Side-chain substitutions in a minibinder against an AsnC family regulator

The starting design is a 63-residue minibinder with three helices, which lies across helices, strands and loops of an AsnC family transcriptional regulator from Actinomycetes. All structures and binding effects described here are inferred by computation, and none has been observed experimentally.

Target sequence: MGNEHNVDGIDRAIIDVLVRDARVSNVDLAARVGLTPAPCLRRVRRLEAEGVITGYRARIDPVAAGRSFCVYMQVEIIGTSQRIVEQFEAAVASYDEVTEVRRLYGPVDYLIRVEVADGGAYERFQSERMYPLPAVRRIESYPTMRLIKSSAYDAATATFE

Starting design: MDFIEEWYELSKEKQHKYFKLAGKTVKEYYKENGIDPFDFVNSYTPELRDLLKKVAEEFVNSQ

Folding the sequences together gives this model.
Amino acid sequence: MGNEHNVDGIDRAIIDVLVRDARVSNVDLAARVGLTPAPCLRRVRRLEAEGVITGYRARIDPVAAGRSFCVYMQVEIIGTSQRIVEQFEAAVASYDEVTEVRRLYGPVDYLIRVEVADGGAYERFQSERMYPLPAVRRIESYPTMRLIKSSAYDAATATFE
Amino acid sequence: MDFIEEWYELSKEKQHKYFKLAGKTVKEYYKENGIDPFDFVNSYTPELRDLLKKVAEEFVNSQ
């Protein structure tokens, strides 16, 4: 698929509403963007079919989910065969604790984001799930203190008093 | 070494058995060497890496 999508001004208005409130009714969405419901729904369906809208997901408070301890791992792997790379990537992508895996340019091969309940859970994750992977050459872990800003992830420090 | 590719050919059941063995190996290594497992920056030493590679190779060869 190419990078070019036919997104016009009305489509952009639809997207702007949906990024803030994906549970808006089609009737309300249509009214907000100056359409009747049928053409609005057709545009939403087209944006979904074309891959402009890639999906919908609930955003969950990490504290409520028991995943408030966030760590970034820098990982170097041994070997360069495609099979070893694919198997390492499949393994780390399969871990529920892992929220993001990025292949990097440069001396570090991967940046991996992990969410667990606490430091003890992270220690067990490292020692039982990461260190034993045969392709691993080096791991450096950076536990995080605070989330200052993210468009993708919510803060773990939701104290409401 | 050839054992890495052979390890990936193991059944998931055997891989799971290896992970249990490896996890125990890590805990024993920390105890024997006085390493704080919560020092996340420094707990993956070259010595531990080499030990785990040897454990993986021996595991594969015993299968």

The binder's first helix rests on the target's Arg83, Ile84, Gln87 and Pro134, and its second covers Pro132 and Leu133. A long loop lays binder Phe38 and Phe40 against the target around Gly119 and Tyr122, then joins the third helix in surrounding target Tyr131. Each variant is built on and compared with the template, the best design up to that point.

Leucine in place of Phe19 with aspartate in place of Tyr44 is predicted to diminish binding, and the variant has no reliable docked position. In the template, Phe19 covers target Pro132 and Leu133, while Tyr44 lies against target Tyr131, Val136 and Arg138. Leucine offers less surface and aspartate brings charge to a largely nonpolar patch, so either could be responsible.

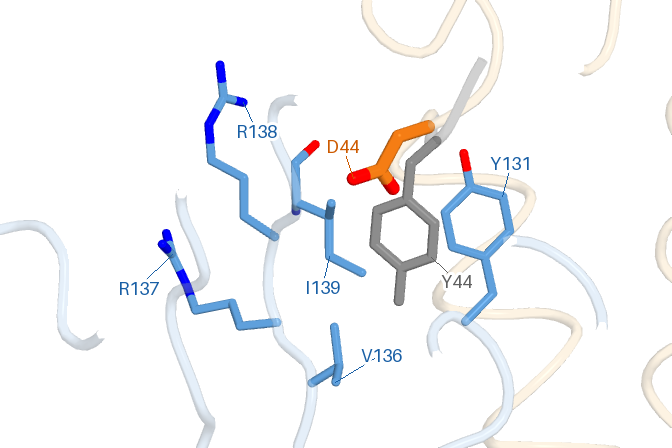
Aspartate in place of Tyr44, overlaid on the template's pose near Tyr131, Val136 and Arg138, with the old side chain gray, the new one orange and target residues blue. The close-ups each come from a single predicted structure, whose polar contacts are dashed; some don't hold up in repeat predictions, and the text doesn't count them.

With glutamate in place of His16 and phenylalanine in place of Tyr44, the modelled interface improves greatly. His16 had no stable partner, whereas Glu16 forms a salt bridge with target Arg129. Phe44 keeps the tyrosine's contacts and adds target Ile139. Elsewhere, binder Trp7 gains target Leu133 and binder Val26 loses target Tyr131. The charge pair and the less polar ring may both help, and both enter the template.

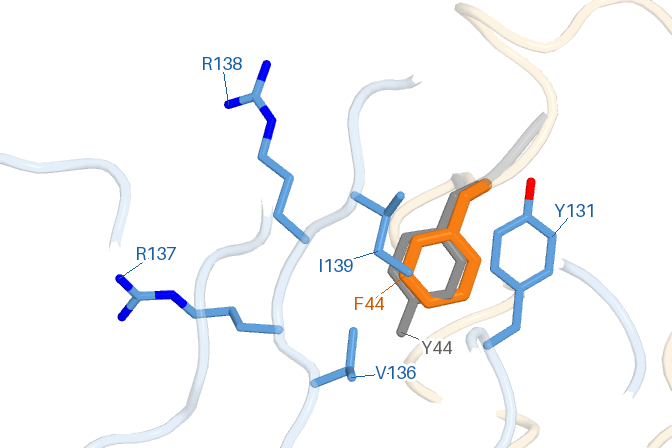
Phenylalanine in place of Tyr44, with target Tyr131, Val136, Arg138 and Ile139.

Serine in place of Tyr8 with methionine in place of Ala56 is predicted to diminish binding. Tyr8 packs against target Gln87 and Phe88, but the short serine only grazes Arg83 and Gln87. Met56 finds no lasting contact where alanine brushed target Pro134. Other contacts shift, and the salt bridge from binder Glu9 to target Arg83 breaks. Losing the ring may unsettle the first helix, although methionine could share the blame.

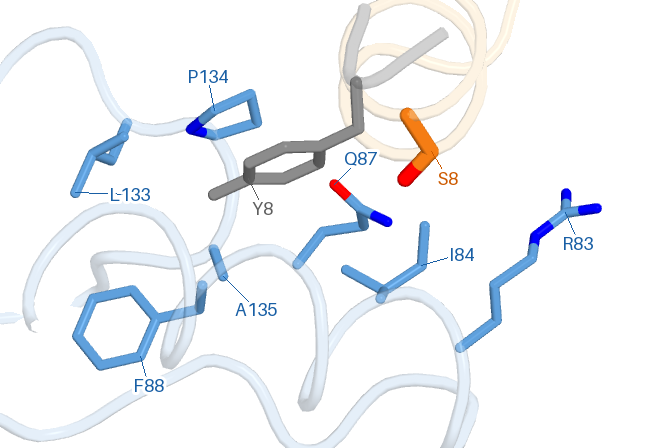
Serine in place of Tyr8, with target Arg83, Gln87 and Phe88.

When leucines stand in place of both Phe38 and Arg49, the modelled interface deteriorates. Phe38 lies on target Gly119 and Gly120, whose lack of side chains lets a flat ring approach the backbone, and Leu38 makes only marginal contact there. Leu49 trades the arginine's packing on target Arg137 for Tyr131. Removing a positive charge near Arg137 thus brings no net benefit in this pairing.

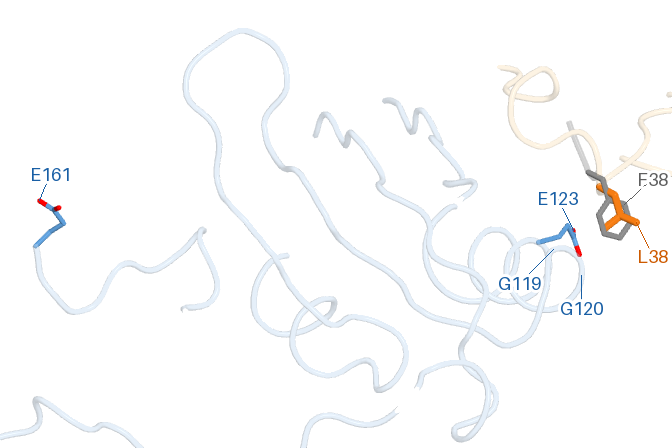
Leucine in place of Phe38, with target Gly119, Gly120 and Glu123.

Valine in place of Ile4 leaves predicted binding essentially unchanged. Both branched side chains pack against target Ile84, Pro134 and Ala135, suggesting that this patch tolerates one carbon fewer. The template keeps isoleucine.

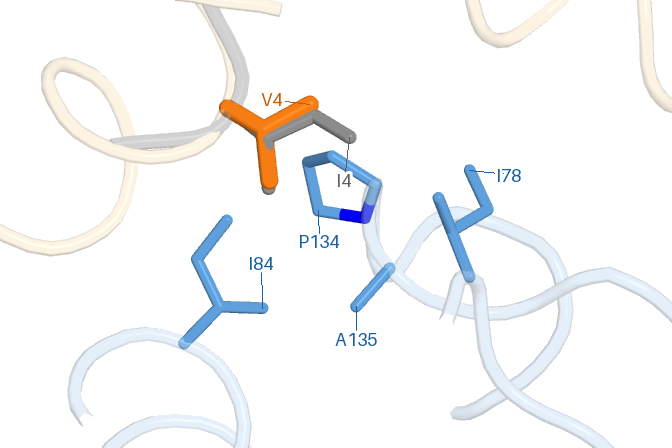
Valine in place of Ile4, with target Ile84, Pro134 and Ala135.

Asparagine in place of Glu5 with tyrosine in place of Phe19 is predicted to diminish binding. Asn5 still touches target Ile84. Tyr19 retains the packing on target Arg129, Pro132 and Leu133 and adds a hydrogen bond to target Tyr95. The contacts alone do not explain the decline, though a hydroxyl must shed water to enter an interface and a new bond may not repay that cost.

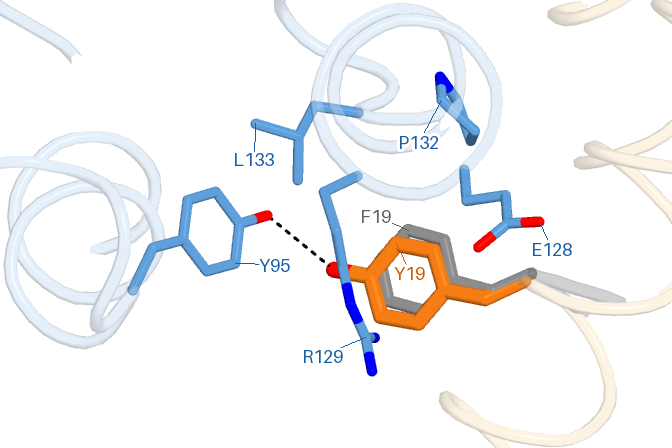
Tyrosine in place of Phe19, with target Tyr95, Arg129, Pro132 and Leu133.

With arginine in place of Phe19 and histidine in place of Phe38, the modelled interface deteriorates sharply, and no dependable binding arrangement emerges. Arginine would put a positive charge beside target Arg129 and over the nonpolar Pro132 and Leu133. Histidine would offer the target's glycine pair a smaller, more polar ring. Their effects cannot be separated.

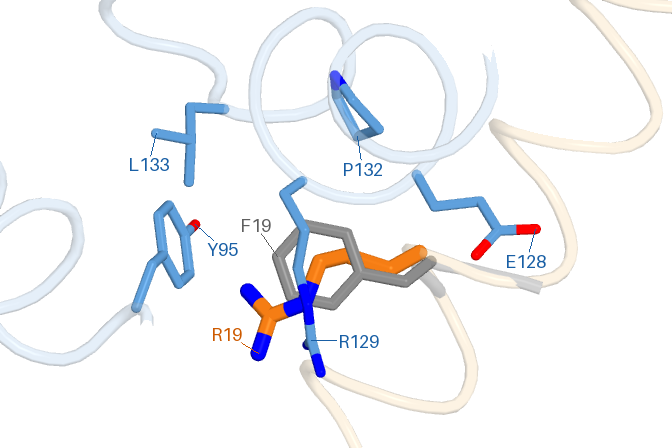
Arginine in place of Phe19, with target Arg129, Pro132 and Leu133.

Isoleucine in place of Ala56 is predicted to diminish binding greatly. The new side chain packs on target Pro134, which alanine only skimmed, but binder Ile4, Trp7 and Tyr8 lose their contacts with target Ala135, Leu133 and Phe88, respectively. Added bulk on the third helix seems to disturb the seating of the first, a reading consistent with the earlier methionine variant.

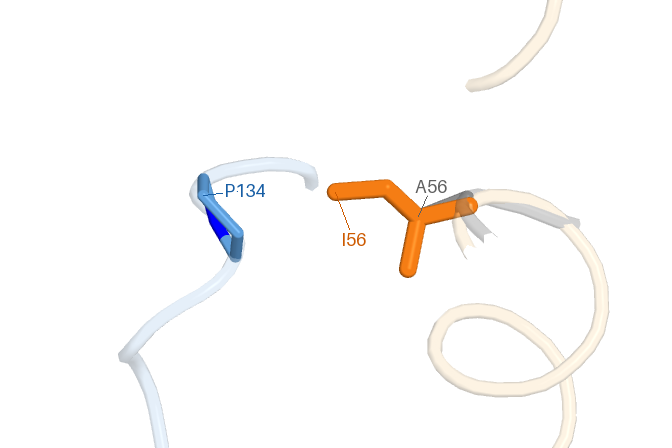
Isoleucine in place of Ala56, with target Pro134.

Given lysine in place of Phe19 and isoleucine in place of Val41, the modelled interface deteriorates severely, leaving the binder's placement uncertain. Val41 was only in glancing contact with target Ser141. Lysine, like arginine, replaces the ring over target Pro132 and Leu133 with a positive charge near Arg129. That makes it the likelier cause, although neither substitution is tested alone.

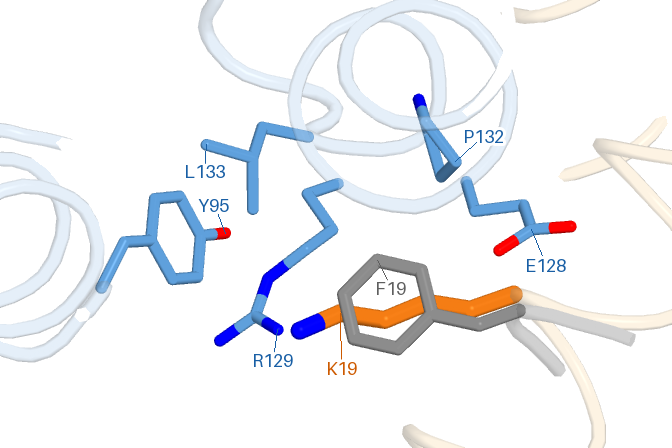
Lysine in place of Phe19, with target Arg129, Pro132 and Leu133.

Tryptophan in place of Phe40 with glutamine in place of Leu48 is predicted to diminish binding steeply, and the complex cannot be modelled with confidence. Phe40 sits among target Phe69, Gly119, Tyr122, Glu123 and Pro143, where a double ring may not fit. Glutamine would also put a polar amide where leucine covers target Tyr131.

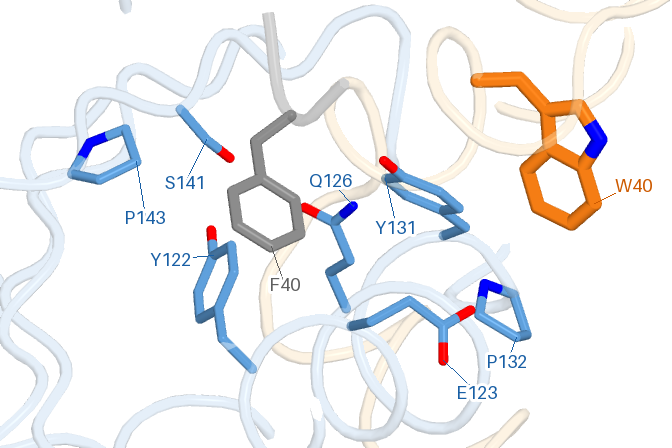
Tryptophan in place of Phe40, overlaid on the template's pose near target Tyr122, Glu123 and Pro143.

With proline in place of Phe40 as the sole substitution, the modelled interface deteriorates. Proline touches target Ser141 and Pro143 but gives up Phe69, Gly119, Tyr122 and Glu123. It probably leaves the site underfilled and may also constrain the binder's loop.

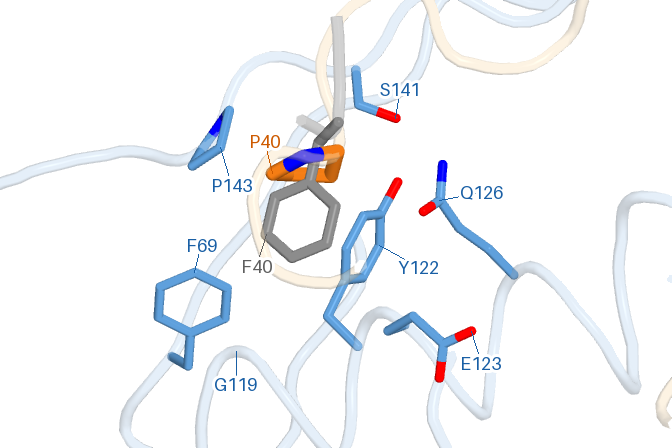
Proline in place of Phe40, with target Phe69, Tyr122, Ser141 and Pro143.

Phenylalanine in place of Trp7 with aspartate in place of Glu58 is predicted to boost binding. Phe7 stays on target Pro134 but no longer reaches Leu133, and neither acid at position 58 has a steady target partner. Binder Ile4, Tyr8 and Phe40 also lose contact with target Ala135, Phe88 and Phe69, respectively. These losses offer no explanation for the gain. Both substitutions are carried forward.

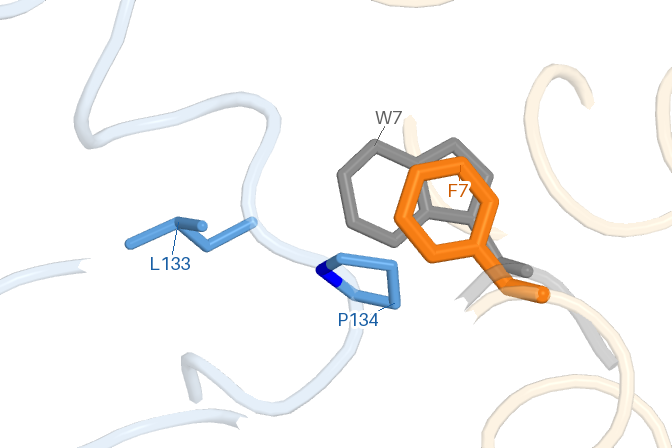
Phenylalanine in place of Trp7, with target Leu133 and Pro134.

With valine in place of Glu5 and phenylalanine in place of Leu48, the modelled interface deteriorates greatly. Val5 packs on target Arg83 and Ile84 but cannot make the glutamate's hydrogen bond to target Ser81. Phe48 meets target Tyr131, as leucine did. The lost bond or a poorer fit of the rigid ring may outweigh gains elsewhere, including a hydrogen bond from binder Tyr30 to target Ser127.

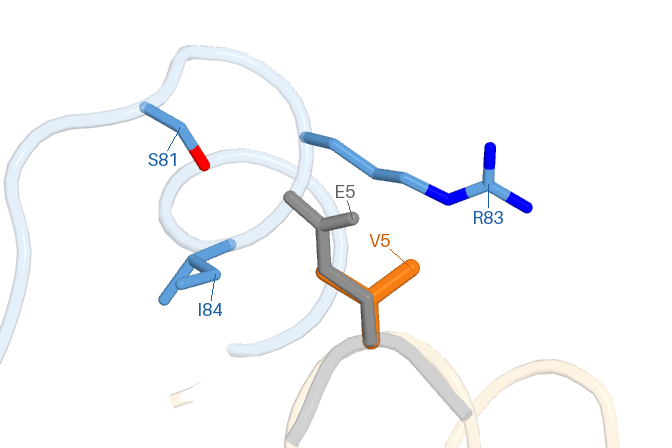
Valine in place of Glu5, with target Ser81, Arg83 and Ile84.

Restoring tryptophan in place of Phe7 and tyrosine in place of Phe44 is predicted to diminish binding. Trp7 regains target Leu133, Tyr44 adds a hydrogen bond to the backbone of target Val136, and binder Tyr8 and Phe40 recover packing. The richer contacts do not account for the result, but it agrees with the earlier gains that accompanied phenylalanine at each position.

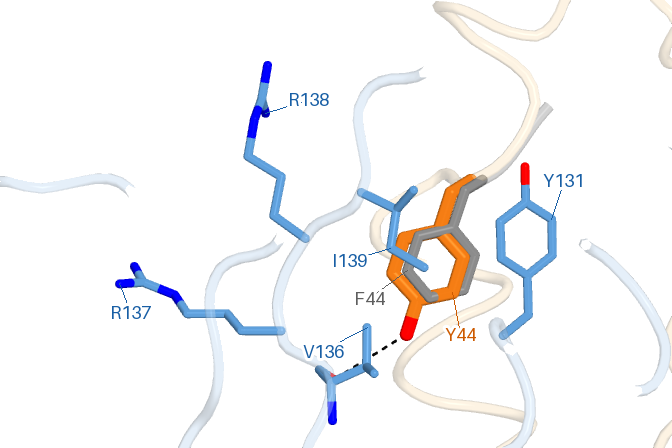
Tyrosine in place of Phe44, with target Tyr131, Val136 and Arg138.

Glutamate in place of Ala22 with tyrosine in place of Arg49 is predicted to diminish binding sharply, and no trustworthy docking is found. Ala22 sits directly on target Pro132, probably leaving little room for a long, charged side chain. Tyrosine replaces the flexible arginine that lay along target Arg137 with a bulky ring, which may also fit poorly.

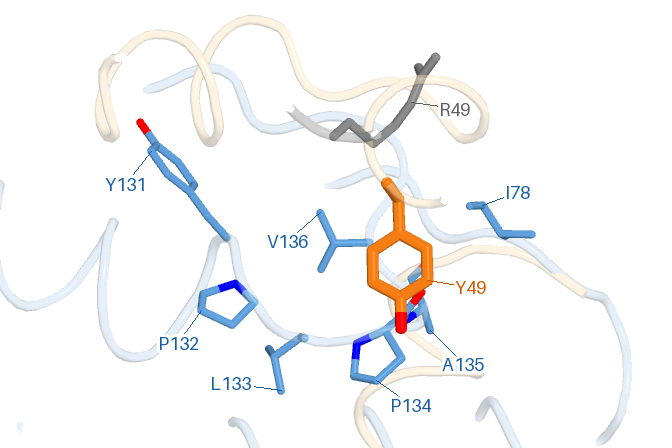
Tyrosine in place of Arg49, overlaid on the template's pose near target Tyr131, Pro134 and Val136.

With histidine in place of Glu9 and isoleucine in place of Val26, the modelled interface deteriorates. His9 packs against and hydrogen bonds to target Arg83, which glutamate only brushes in this template. Ile26 extends the valine's contact with target Ser127 to Tyr131 and Pro132. However, binder Lys27 loses its salt bridge to target Glu128. That loss, or removing a negative charge near Arg83, may offset the added packing.

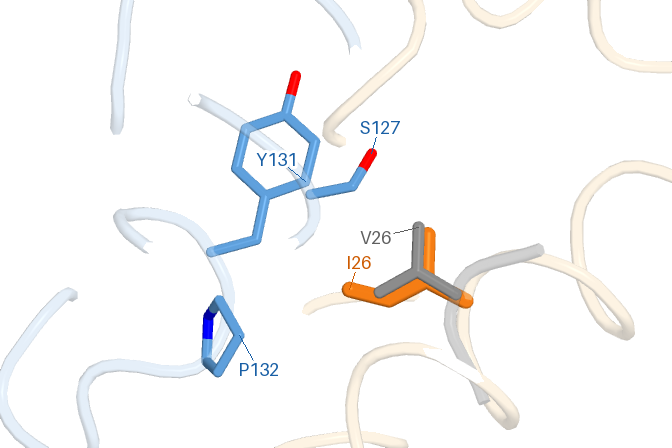
Isoleucine in place of Val26, with target Ser127, Tyr131 and Pro132.

Phenylalanine in place of Tyr8 is predicted to boost binding. The ring keeps target Gln87 and gains Leu133, while binder Ile4 recovers target Ala135. Without its hydroxyl, the ring apparently settles better against the nonpolar surface, which serine was too short to cover. This variant becomes the template.

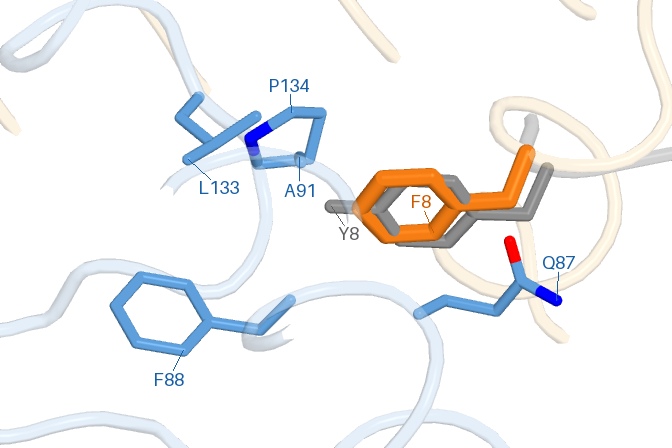
Phenylalanine in place of Tyr8, with target Gln87, Phe88 and Leu133.

With glycine in place of Ala22 and tryptophan in place of Lys53, the modelled interface deteriorates severely, and the binder has no well-defined position. Glycine removes the methyl group resting on target Pro132 and tends to destabilize helices. Tryptophan may crowd the space where the slender lysine meets target Ile78.

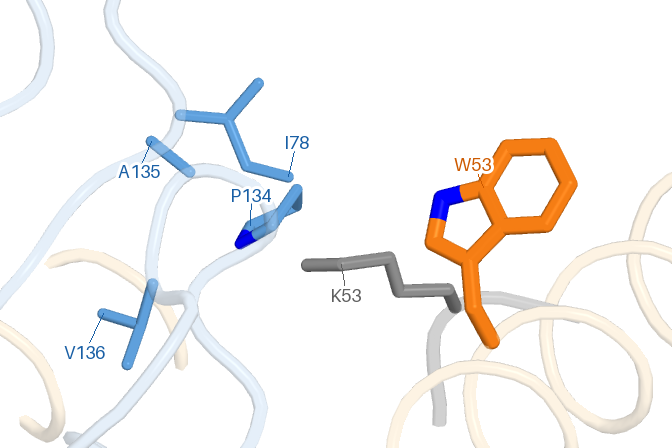
Tryptophan in place of Lys53, overlaid on the template's pose near target Ile78, Pro134 and Val136.

The best design overall is the Phe8 variant, which differs from the start by Phe7, Phe8, Glu16, Phe44 and Asp58. Its interface is modelled with confidence, and it is predicted to bind far better than the starting design.

Final design: MDFIEEFFELSKEKQEKYFKLAGKTVKEYYKENGIDPFDFVNSFTPELRDLLKKVAEDFVNSQ

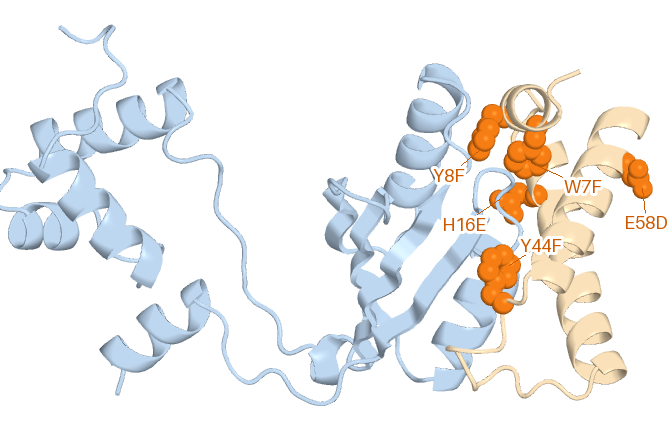
The final complex, with the target pale blue, the binder pale orange and the side chains that differ from the start as orange spheres.

The predictions favor a binder that covers the target's stretch from Tyr131 to Val136 with closely fitted nonpolar side chains. Binder Phe7, Phe8, Phe19 and Phe44 supply the rings, supported by isoleucine or valine at position 4, alanine at 22 and leucine at 48 and 52. In the loop, Phe38 suits the target's glycine pair and Phe40 the site between target Tyr122 and Pro143. Around this core, the favored design pairs binder Glu5, Glu9 and Glu16 with target Ser81, Arg83 and Arg129.

Single substitutions give the firmest guidance, favoring phenylalanine over tyrosine at position 8, phenylalanine over proline at 40 and alanine over isoleucine at 56. Paired substitutions argue more tentatively against charge at 19, 22 or 44, hydroxyl-bearing rings at 19 or 44, and larger rings at 7 or 40. An extra contact or hydrogen bond is not in itself a sign of stronger predicted binding to this target.